# Substitutions in a minibinder against a PTS EIIB type-2 domain

The target is a PTS EIIB type-2 domain-containing protein from the Terrabacteria group.

Target sequence: MKLAAVCGSGLGSSFMVEMNIKTILKELGLEEVDVQHYDVGSAAPELADMFFVGGDLADSTTHLGNVTVLESIIDMDELREKVTAVVKAAGLLA

Starting binder sequence: SPEEEEEEEEALRLLREGFGGEFEFFIRFFFRLLRNAGFTERELFEALRRNFRRYFPDRSEEFIEKMARVFIREVLAQ

This is the structural model for those sequences.
């Protein structure tokens, strides 16, 4: 299973979200799940099974198919809830 | 050496530019990953290398590794 973060331009935002998703996966015991980040221009549907995107990018990322929109990229409670839901739906949690 | 110092200064300049006005916020964020989220310096180094390779595709792998080491040095100086 592959997850990806798409938010903001530059080095910081997408990378931060990627690392926060990895933190949550460590908490869940799912460290083998691949996590990457992309900018909007390099993101494509085949690159991940679920894309976590910043709210300002929701309209720009509809072509990716499976998108979870994050209202706040710094809200760990929101991110944990949404990552957990995605991995549960994929059958990775008991 | 003066050449190494110039390269490290260039690496830091590119990092500040790439992270933008929130550079200090990201430095503290990555410090907390090492301190509180169970990431090792090796894991952070590899993540930084992958990330920087994508954002600086015209730089040598040697320079990308230097950027990652410089960033970790800034993180650890917190």
């Amino acid at each position: 299973m592959k997850l990806a973060a798409v938010c903001g331009s530059g080095l910081g935002s997408s990378f931060m979200v990627e690392m926060n998703i990895k933190t949550i996966l460590k908490e869940l015991g799912l460290e083998e799940v691949d996590v990457q980040h992309y900018d909007v221009g390099s993101a494509a549907p085949e690159l991940a099974d679920m894309f976590f995107v910043g709210g300002d990018l929701a309209d720009s990322t509809t072509h990716l198919g499976n998108v979870t929109v994050l209202e706040s990229i710094i809200d760990m409670d929101e991110l944990r809830e949404k990552v957990t839901a995605v991995v549960k739906a994929a059958g990775l949690l008991a | 050496s003066p050449e190494e110092e110039e390269e490290e200064e260039e690496a830091l300049r590119l990092l500040r530019e790439g992270f933008g006005g929130e550079f200090e916020f990201f430095i503290r964020f990555f410090f907390r990953l090492l301190r509180n989220a169970g990431f090792t310096e090796r894991e952070l180094f590899e993540a930084l290398r992958r990330n920087f390779r994508r954002y600086f595709p015209d730089r040598s792998e040697e320079f990308i590794e230097k950027m990652a080491r410089v960033f970790i040095r800034e993180v650890l100086a917190q």

None of these binders has been made or assayed, and all structures and binding effects are computed predictions.

## 1. Design p.Phe19Tyr/p.Phe29Gln

In prediction, p.Phe19Tyr/p.Phe29Gln makes the binder bind the target worse than the starting sequence, which remains the current lead. Binder Tyr19 keeps phenylalanine's contacts with target Leu11 and Gly12. In the second helix, binder Phe29 spans target Met16, Met19 and Asn20, whereas Gln29 reaches only Met16. Despite new hydrogen bonds elsewhere, the backbone bond between binder Gly18 and target Leu11 also disappears. Reduced nonpolar coverage is a plausible cause, although neither substitution is isolated.

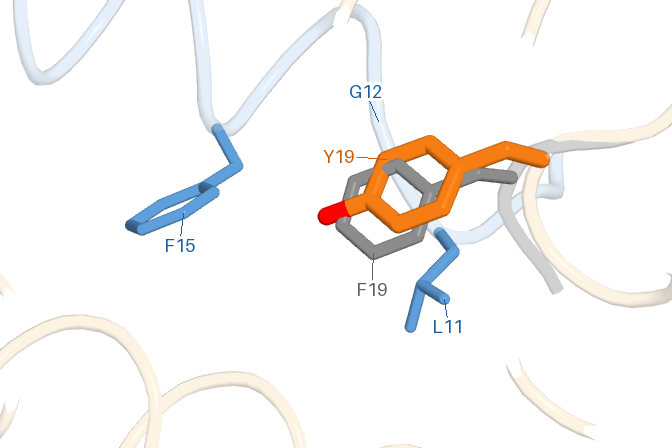
Binder p.Phe19Tyr beside target Leu11, Gly12 and Phe15, with the old side chain gray, the new one orange and target residues blue. These views use one predicted model apiece and draw its polar contacts as dashes; the description keeps to bonds found in a majority of the models.

## 2. Design p.Phe29Ile

It seems that p.Phe29Ile, placed in the current lead, is highly unfavorable to predicted binding. No reliable bound arrangement emerges, so the new contacts are unknown. Isoleucine is hydrophobic, but its short, branched side chain probably cannot replace a flat ring lying across target Met16, Met19 and Asn20.

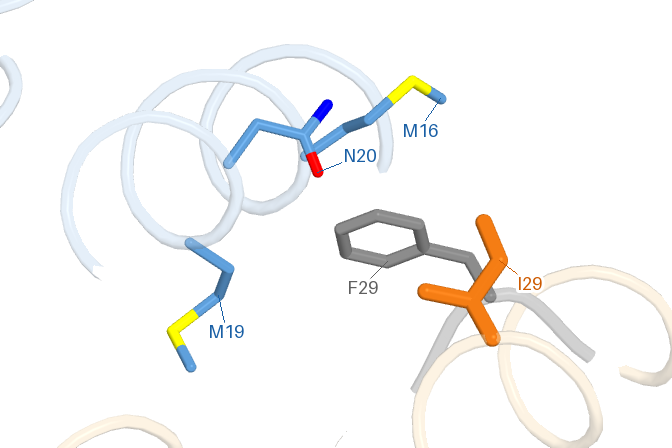
Binder p.Phe29Ile with target Met16, Met19 and Asn20.

## 3. Design p.Leu33Phe/p.Ala47Asp

The p.Leu33Phe/p.Ala47Asp variant is predicted to bind far less tightly than the current lead. Binder residue 33 touches target Met19 before and after. In the third helix, binder Ala47 rests against target Phe15 and Met19; Asp47 loses Phe15 and forms a salt bridge with target Lys22, but also approaches the like-charged Glu18. A carboxylate beside this nonpolar patch may cost more than the salt bridge returns, though the bulkier Phe33 could contribute.

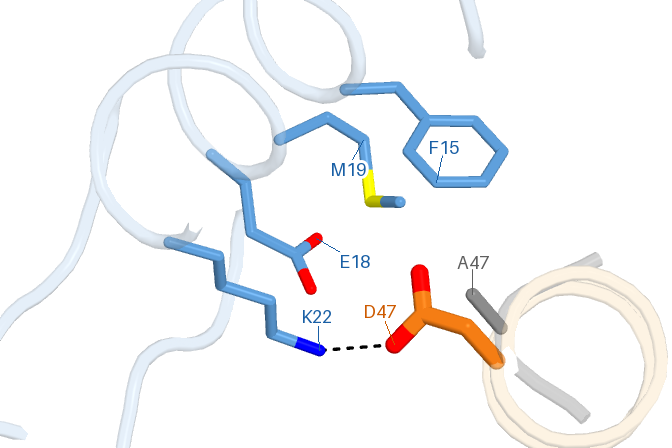
Binder p.Ala47Asp with target Phe15, Glu18, Met19 and Lys22.

## 4. Design p.Phe29Tyr

With p.Phe29Tyr, the modelled binder binds about as well as the current lead, which is retained. Binder Tyr29 loses target Met19 but stays against Met16 and Asn20, hydrogen bonding to Asn20 and the Met16 backbone. Keeping the aromatic ring appears sufficient, and the added bonds bring no evident net gain.

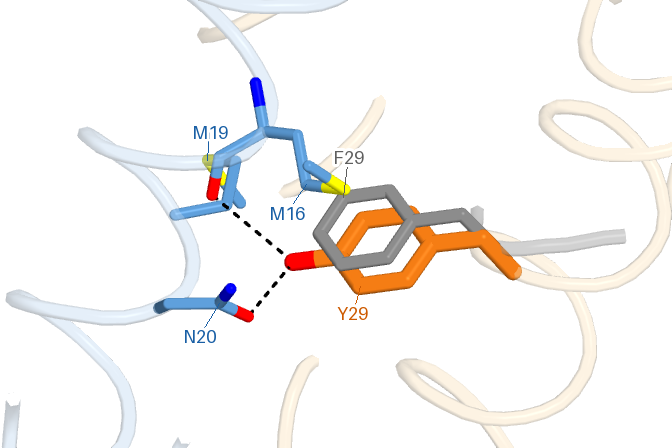
Binder p.Phe29Tyr beside target Met16, Met19 and Asn20.

## 5. Design p.Phe19Asp/p.Ala37Ser

Introduced into the current lead, p.Phe19Asp/p.Ala37Ser appears very unfavorable to computed binding. The complex cannot be modelled with confidence. In the lead, binder Phe19 in the first helix covers target Leu11 and Gly12, and loop residue Ala37 touches target Thr23. Exchanging a ring for a charge beside leucine is the more drastic change, but its share of the loss is unresolved.

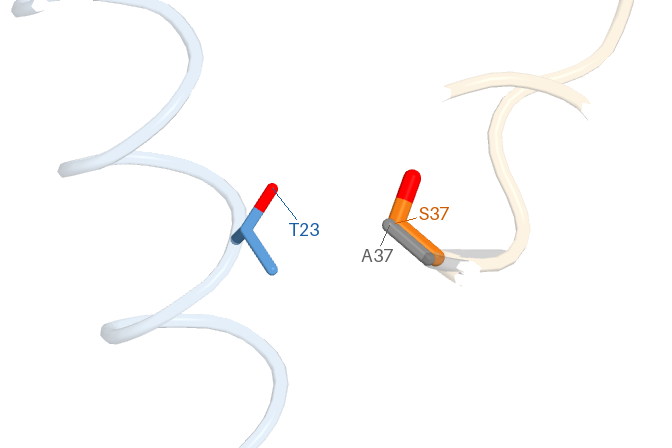
Binder p.Ala37Ser with target Thr23.

## 6. Design p.Phe39Trp

Taken alone, the p.Phe39Trp variant may well bind more tightly than the current lead, and on that prediction replaces it. Like phenylalanine, Trp39 in the binder's loop lies against target Met19, Lys22 and Lys26, but it also hydrogen bonds to Thr23. The indole seems suited to this site, offering a broad face to methionine and the lysine stems, plus a donor for threonine. Elsewhere, binder Phe30 gains target Met19, while binder Ala37 and Ala47 lose target Thr23 and Phe15, respectively.

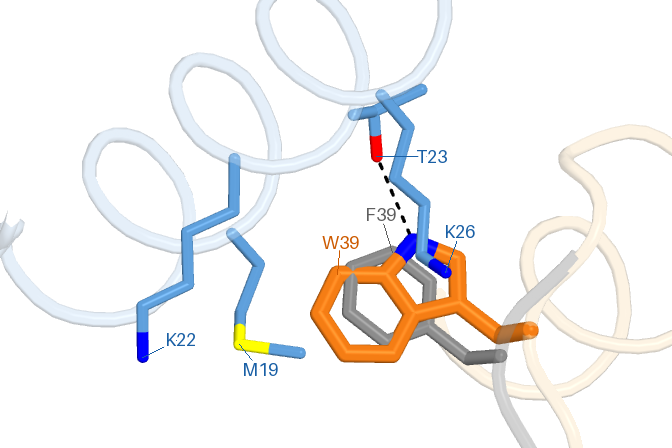
Binder p.Phe39Trp with target Met19, Lys22, Thr23 and Lys26.

## 7. Design p.Phe29Leu

The p.Phe29Leu substitution makes predicted binding worse than in the current lead. Binder Leu29 retains target Met16 but gives up Met19 and Asn20, and a new contact between binder Leu33 and target Thr23 does not compensate. Together with the glutamine, isoleucine and tyrosine variants, this suggests that the position needs an aromatic ring's reach as well as hydrophobicity.

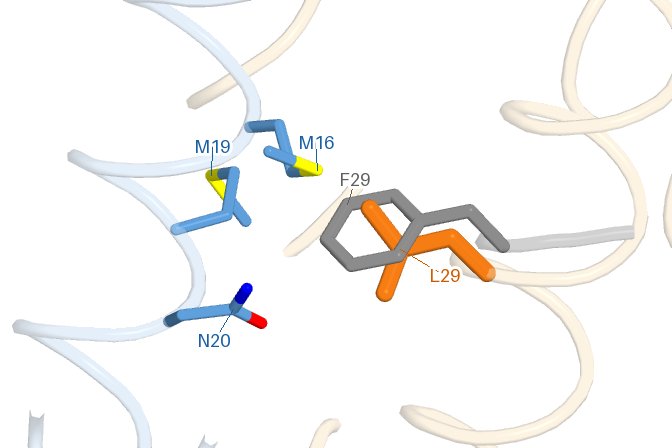
Binder p.Phe29Leu with target Met16, Met19 and Asn20.

## 8. Design p.Ala47Gln/p.Asn51Phe

It seems that p.Ala47Gln/p.Asn51Phe is unfavorable to modelled binding in the current lead. Binder Gln47 keeps target Met19 and adds a hydrogen bond to Lys22. Binder Phe51 forfeits asparagine's hydrogen bond to target His37 while spreading over Leu11, Ser14, Phe15 and His37. However, binder Phe25 and Phe29 both lose target Met16, and Phe29 also loses Met19. The added bulk on the third helix may displace the second, whose Phe26 and Phe30 find new contacts.

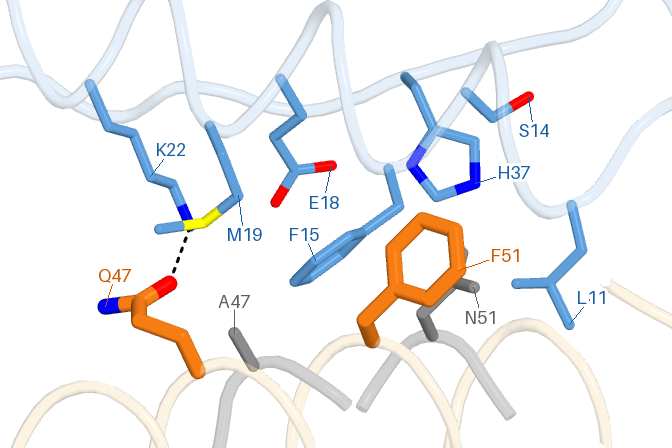
Binder p.Ala47Gln/p.Asn51Phe with target Leu11, Ser14, Phe15, Glu18, Met19, Lys22 and His37.

## 9. Design p.Phe19Glu/p.Trp39Asn

The p.Phe19Glu/p.Trp39Asn variant is expected to bind much less tightly than the current lead. Its placement on the target is too uncertain to assign contacts. The binder loses the ring covering target Leu11 and the indole covering Met19, Lys22 and Lys26. Polar replacements probably cannot bury these surfaces, although the two effects are inseparable here.

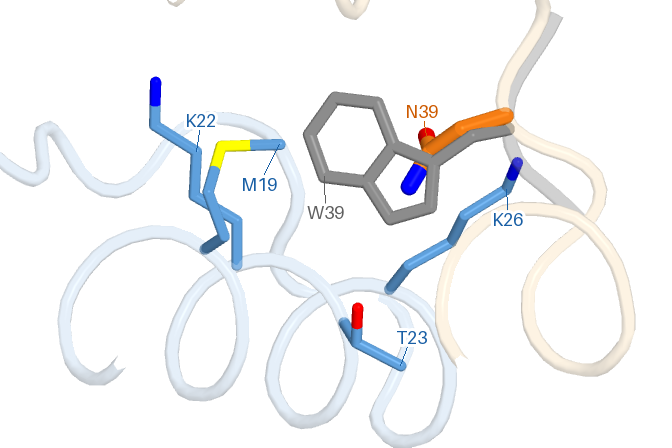
Binder p.Trp39Asn with target Met19, Lys22, Thr23 and Lys26.

## 10. Design p.Leu48Phe/p.Asn51Ala

According to the prediction, p.Leu48Phe/p.Asn51Ala makes the binder bind better, and this design becomes the current lead. Both binder positions keep touching target Phe15, and binder Ala47 regains it. Ala51 gives up asparagine's contact and hydrogen bond with target His37. An aromatic partner beside a small nonpolar residue may enclose Phe15 more snugly, but the gain belongs to the pair.

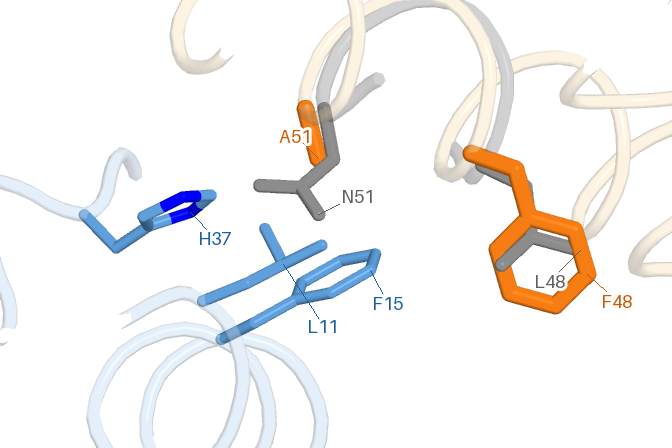
Binder p.Leu48Phe/p.Asn51Ala with target Leu11, Phe15 and His37.

## 11. Design p.Glu43Lys/p.Arg54Glu

Placed in the current lead, p.Glu43Lys/p.Arg54Glu appears strongly unfavorable to predicted binding. Binder Glu43 forms a salt bridge with target Lys26, whereas Lys43 has no stable partner; binder Trp39 also loses Lys26. Binder Arg54 hydrogen bonds to target Gln36 and the His37 backbone and rests against Tyr38, whereas Glu54 loses these and sits near the like-charged Asp39. Both charge reversals plausibly contribute.

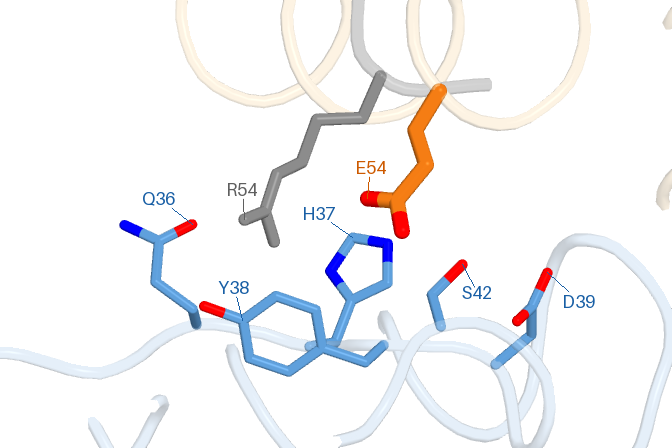
Binder p.Arg54Glu with target Gln36, His37, Tyr38, Asp39 and Ser42.

## 12. Design p.Phe26Tyr

Taken alone, the p.Phe26Tyr variant is predicted to bind about as tightly as the current lead and is not carried forward here. In the binder's second helix, Tyr26 preserves the ring's contacts with target Gly12, Ser13 and Met16, adding a hydrogen bond to the Ser13 backbone. That bond may merely repay the cost of removing water from the hydroxyl.

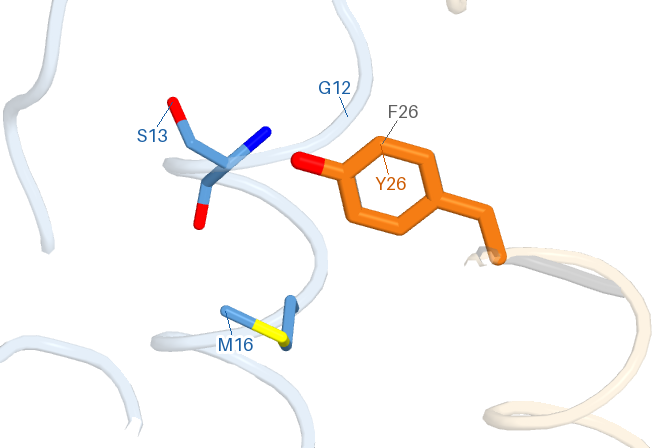
Binder p.Phe26Tyr with target Gly12, Ser13 and Met16.

## 13. Design p.Phe26Tyr/p.Arg54Lys

Together, p.Phe26Tyr/p.Arg54Lys make computed binding better, and both enter the current lead. Binder Tyr26 again bonds to the target Ser13 backbone. Binder Lys54 keeps arginine's hydrogen bond to the target His37 backbone but loses Gln36 and Tyr38, while binder Arg50 gains a salt bridge with target Glu18. Since Tyr26 alone is neutral, the gain points to Lys54 or the combination, perhaps through that neighboring salt bridge.

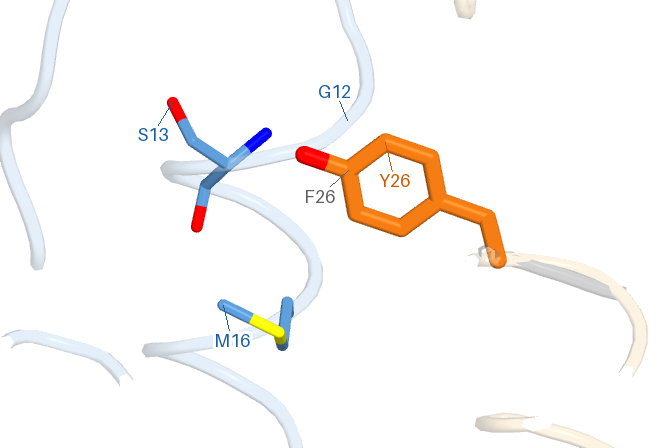
Binder p.Phe26Tyr beside target Gly12, Ser13 and Met16.

## 14. Design p.Glu3Asn/p.Glu9Arg

It seems that p.Glu3Asn/p.Glu9Arg is largely inconsequential for predicted binding, and the current lead stands. Neither position in the binder's first helix contacts the target persistently, before or after. The salt bridge from binder Arg50 to target Glu18 disappears without evident penalty, which cautions against crediting it with much.

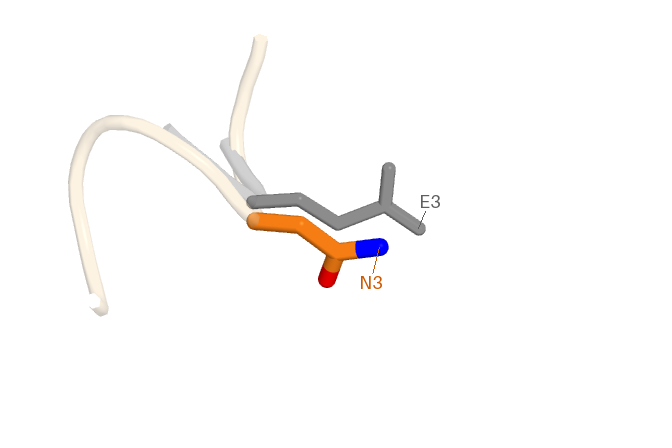
Binder p.Glu3Asn, with no target residue near enough to be drawn.

## 15. Design p.Ala37Leu/p.Lys54Glu

The p.Ala37Leu/p.Lys54Glu variant may well bind less tightly than the current lead, according to the model. Binder Ala37 only grazes target Thr23 and Lys26, while Leu37 settles against Thr23. Binder Glu54 cannot donate lysine's hydrogen bond to the target His37 backbone and finds no lasting partner; binder Arg50 also loses target Glu18. Glu54 is the likelier liability, echoing design 11, though it is never tested alone.

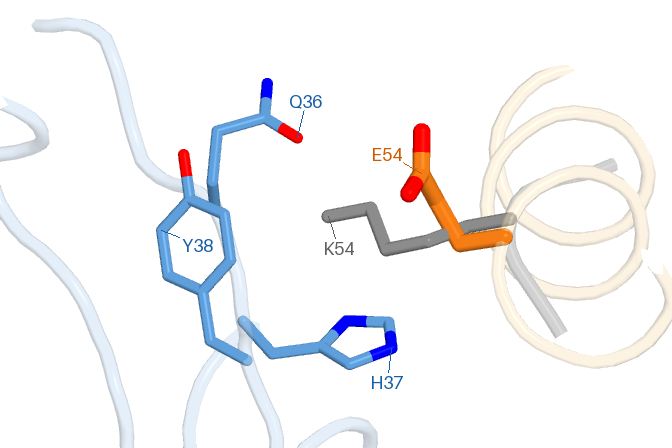
Binder p.Lys54Glu with target Gln36, His37 and Tyr38.

## 16. Design p.Arg50Ser/p.Ala51Leu

With p.Arg50Ser/p.Ala51Leu, the binder is predicted to bind worse than the current lead. Binder Ser50 loses both the salt bridge to target Glu18 and the unfavorable proximity to Lys22. Binder Leu51 extends beyond target Phe15 to Leu11, but binder Gly18 and Phe52 lose Leu11, and binder Phe30 loses target Met19. As in design 8, bulk at position 51 may disturb surrounding contacts, although Ser50 could share responsibility.

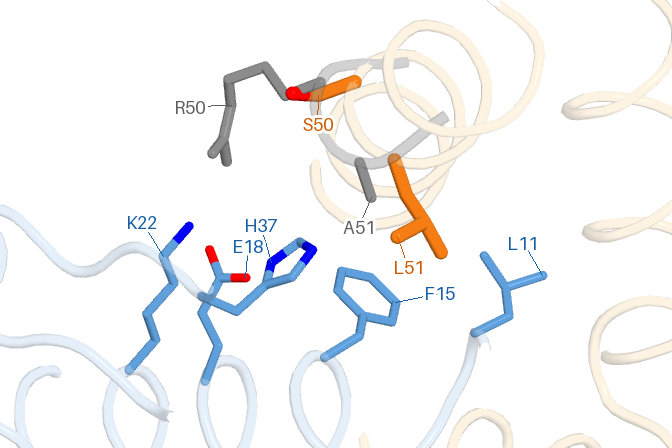
Binder p.Arg50Ser/p.Ala51Leu with target Leu11, Phe15, Glu18, Lys22 and His37.

## 17. Design p.Phe29Tyr/p.Glu43Arg

In the current lead, p.Phe29Tyr/p.Glu43Arg appears unfavorable to modelled binding. Binder Tyr29 keeps target Met16, Met19 and Asn20 and adds the hydrogen bonds seen in design 4. Binder Arg43 turns the salt bridge with target Lys26 into a like-charge encounter, while binder Trp39 loses target Lys26 and binder Arg50 loses target Glu18. Because Tyr29 is neutral in an earlier background, the charge reversal is the more probable cause.

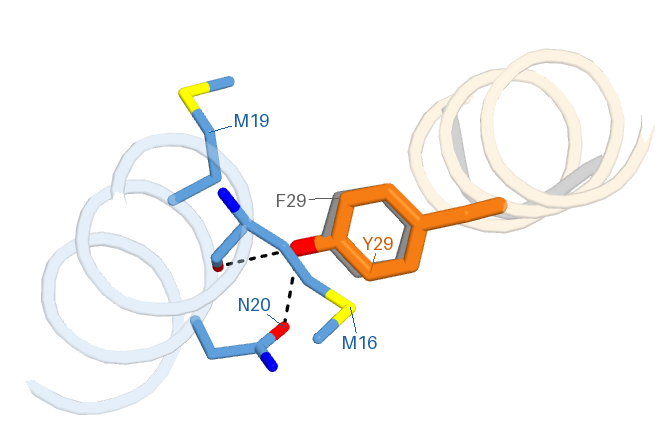
Binder p.Phe29Tyr with target Met16, Met19 and Asn20.

## Final design and target preferences

The best design overall is design 13, carrying p.Phe26Tyr/p.Phe39Trp/p.Leu48Phe/p.Asn51Ala/p.Arg54Lys. It is predicted to bind far better than the starting binder, through a confidently modelled interface.

Final binder sequence: SPEEEEEEEEALRLLREGFGGEFEFYIRFFFRLLRNAGWTERELFEAFRRAFRKYFPDRSEEFIEKMARVFIREVLAQ

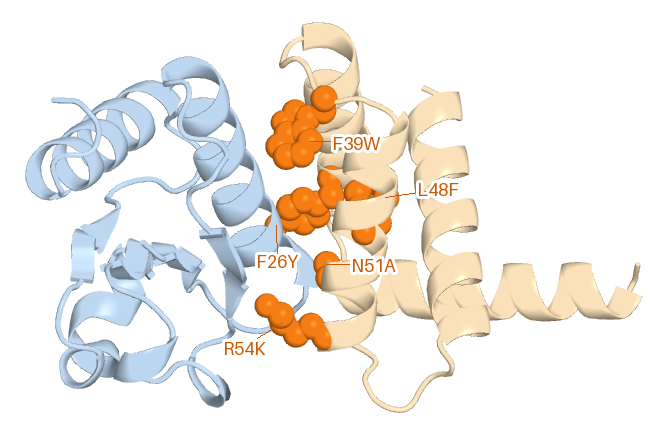
The final complex, with the target pale blue, the binder pale orange and side chains differing from the start as orange spheres.

The predictions favor aromatic coverage of the target helix bearing Leu11, Phe15, Met16 and Met19. Binder position 29 is best served by phenylalanine or tyrosine, position 26 accepts either, and position 39 favors tryptophan, which also bonds to target Thr23. Around target Phe15, binder Phe48 with small residues at 47 and 51 fares best. Binder Phe19, Phe52, Tyr55 and the Gly18 backbone hold target Leu11. At the edges, the predictions favor an acid at binder position 43, facing target Lys26, and a positive donor at 54, preferably lysine alongside Tyr26, facing the target His37 backbone.

They disfavor aliphatic residues at binder position 29. On evidence from paired substitutions only, they also disfavor acids at 19, larger residues at 47 or 51, asparagine at 39, and reversed charges at 43 or 54. Extra hydrogen bonds alone are no guarantee of better predicted binding, and added bulk is best avoided where it displaces existing contacts.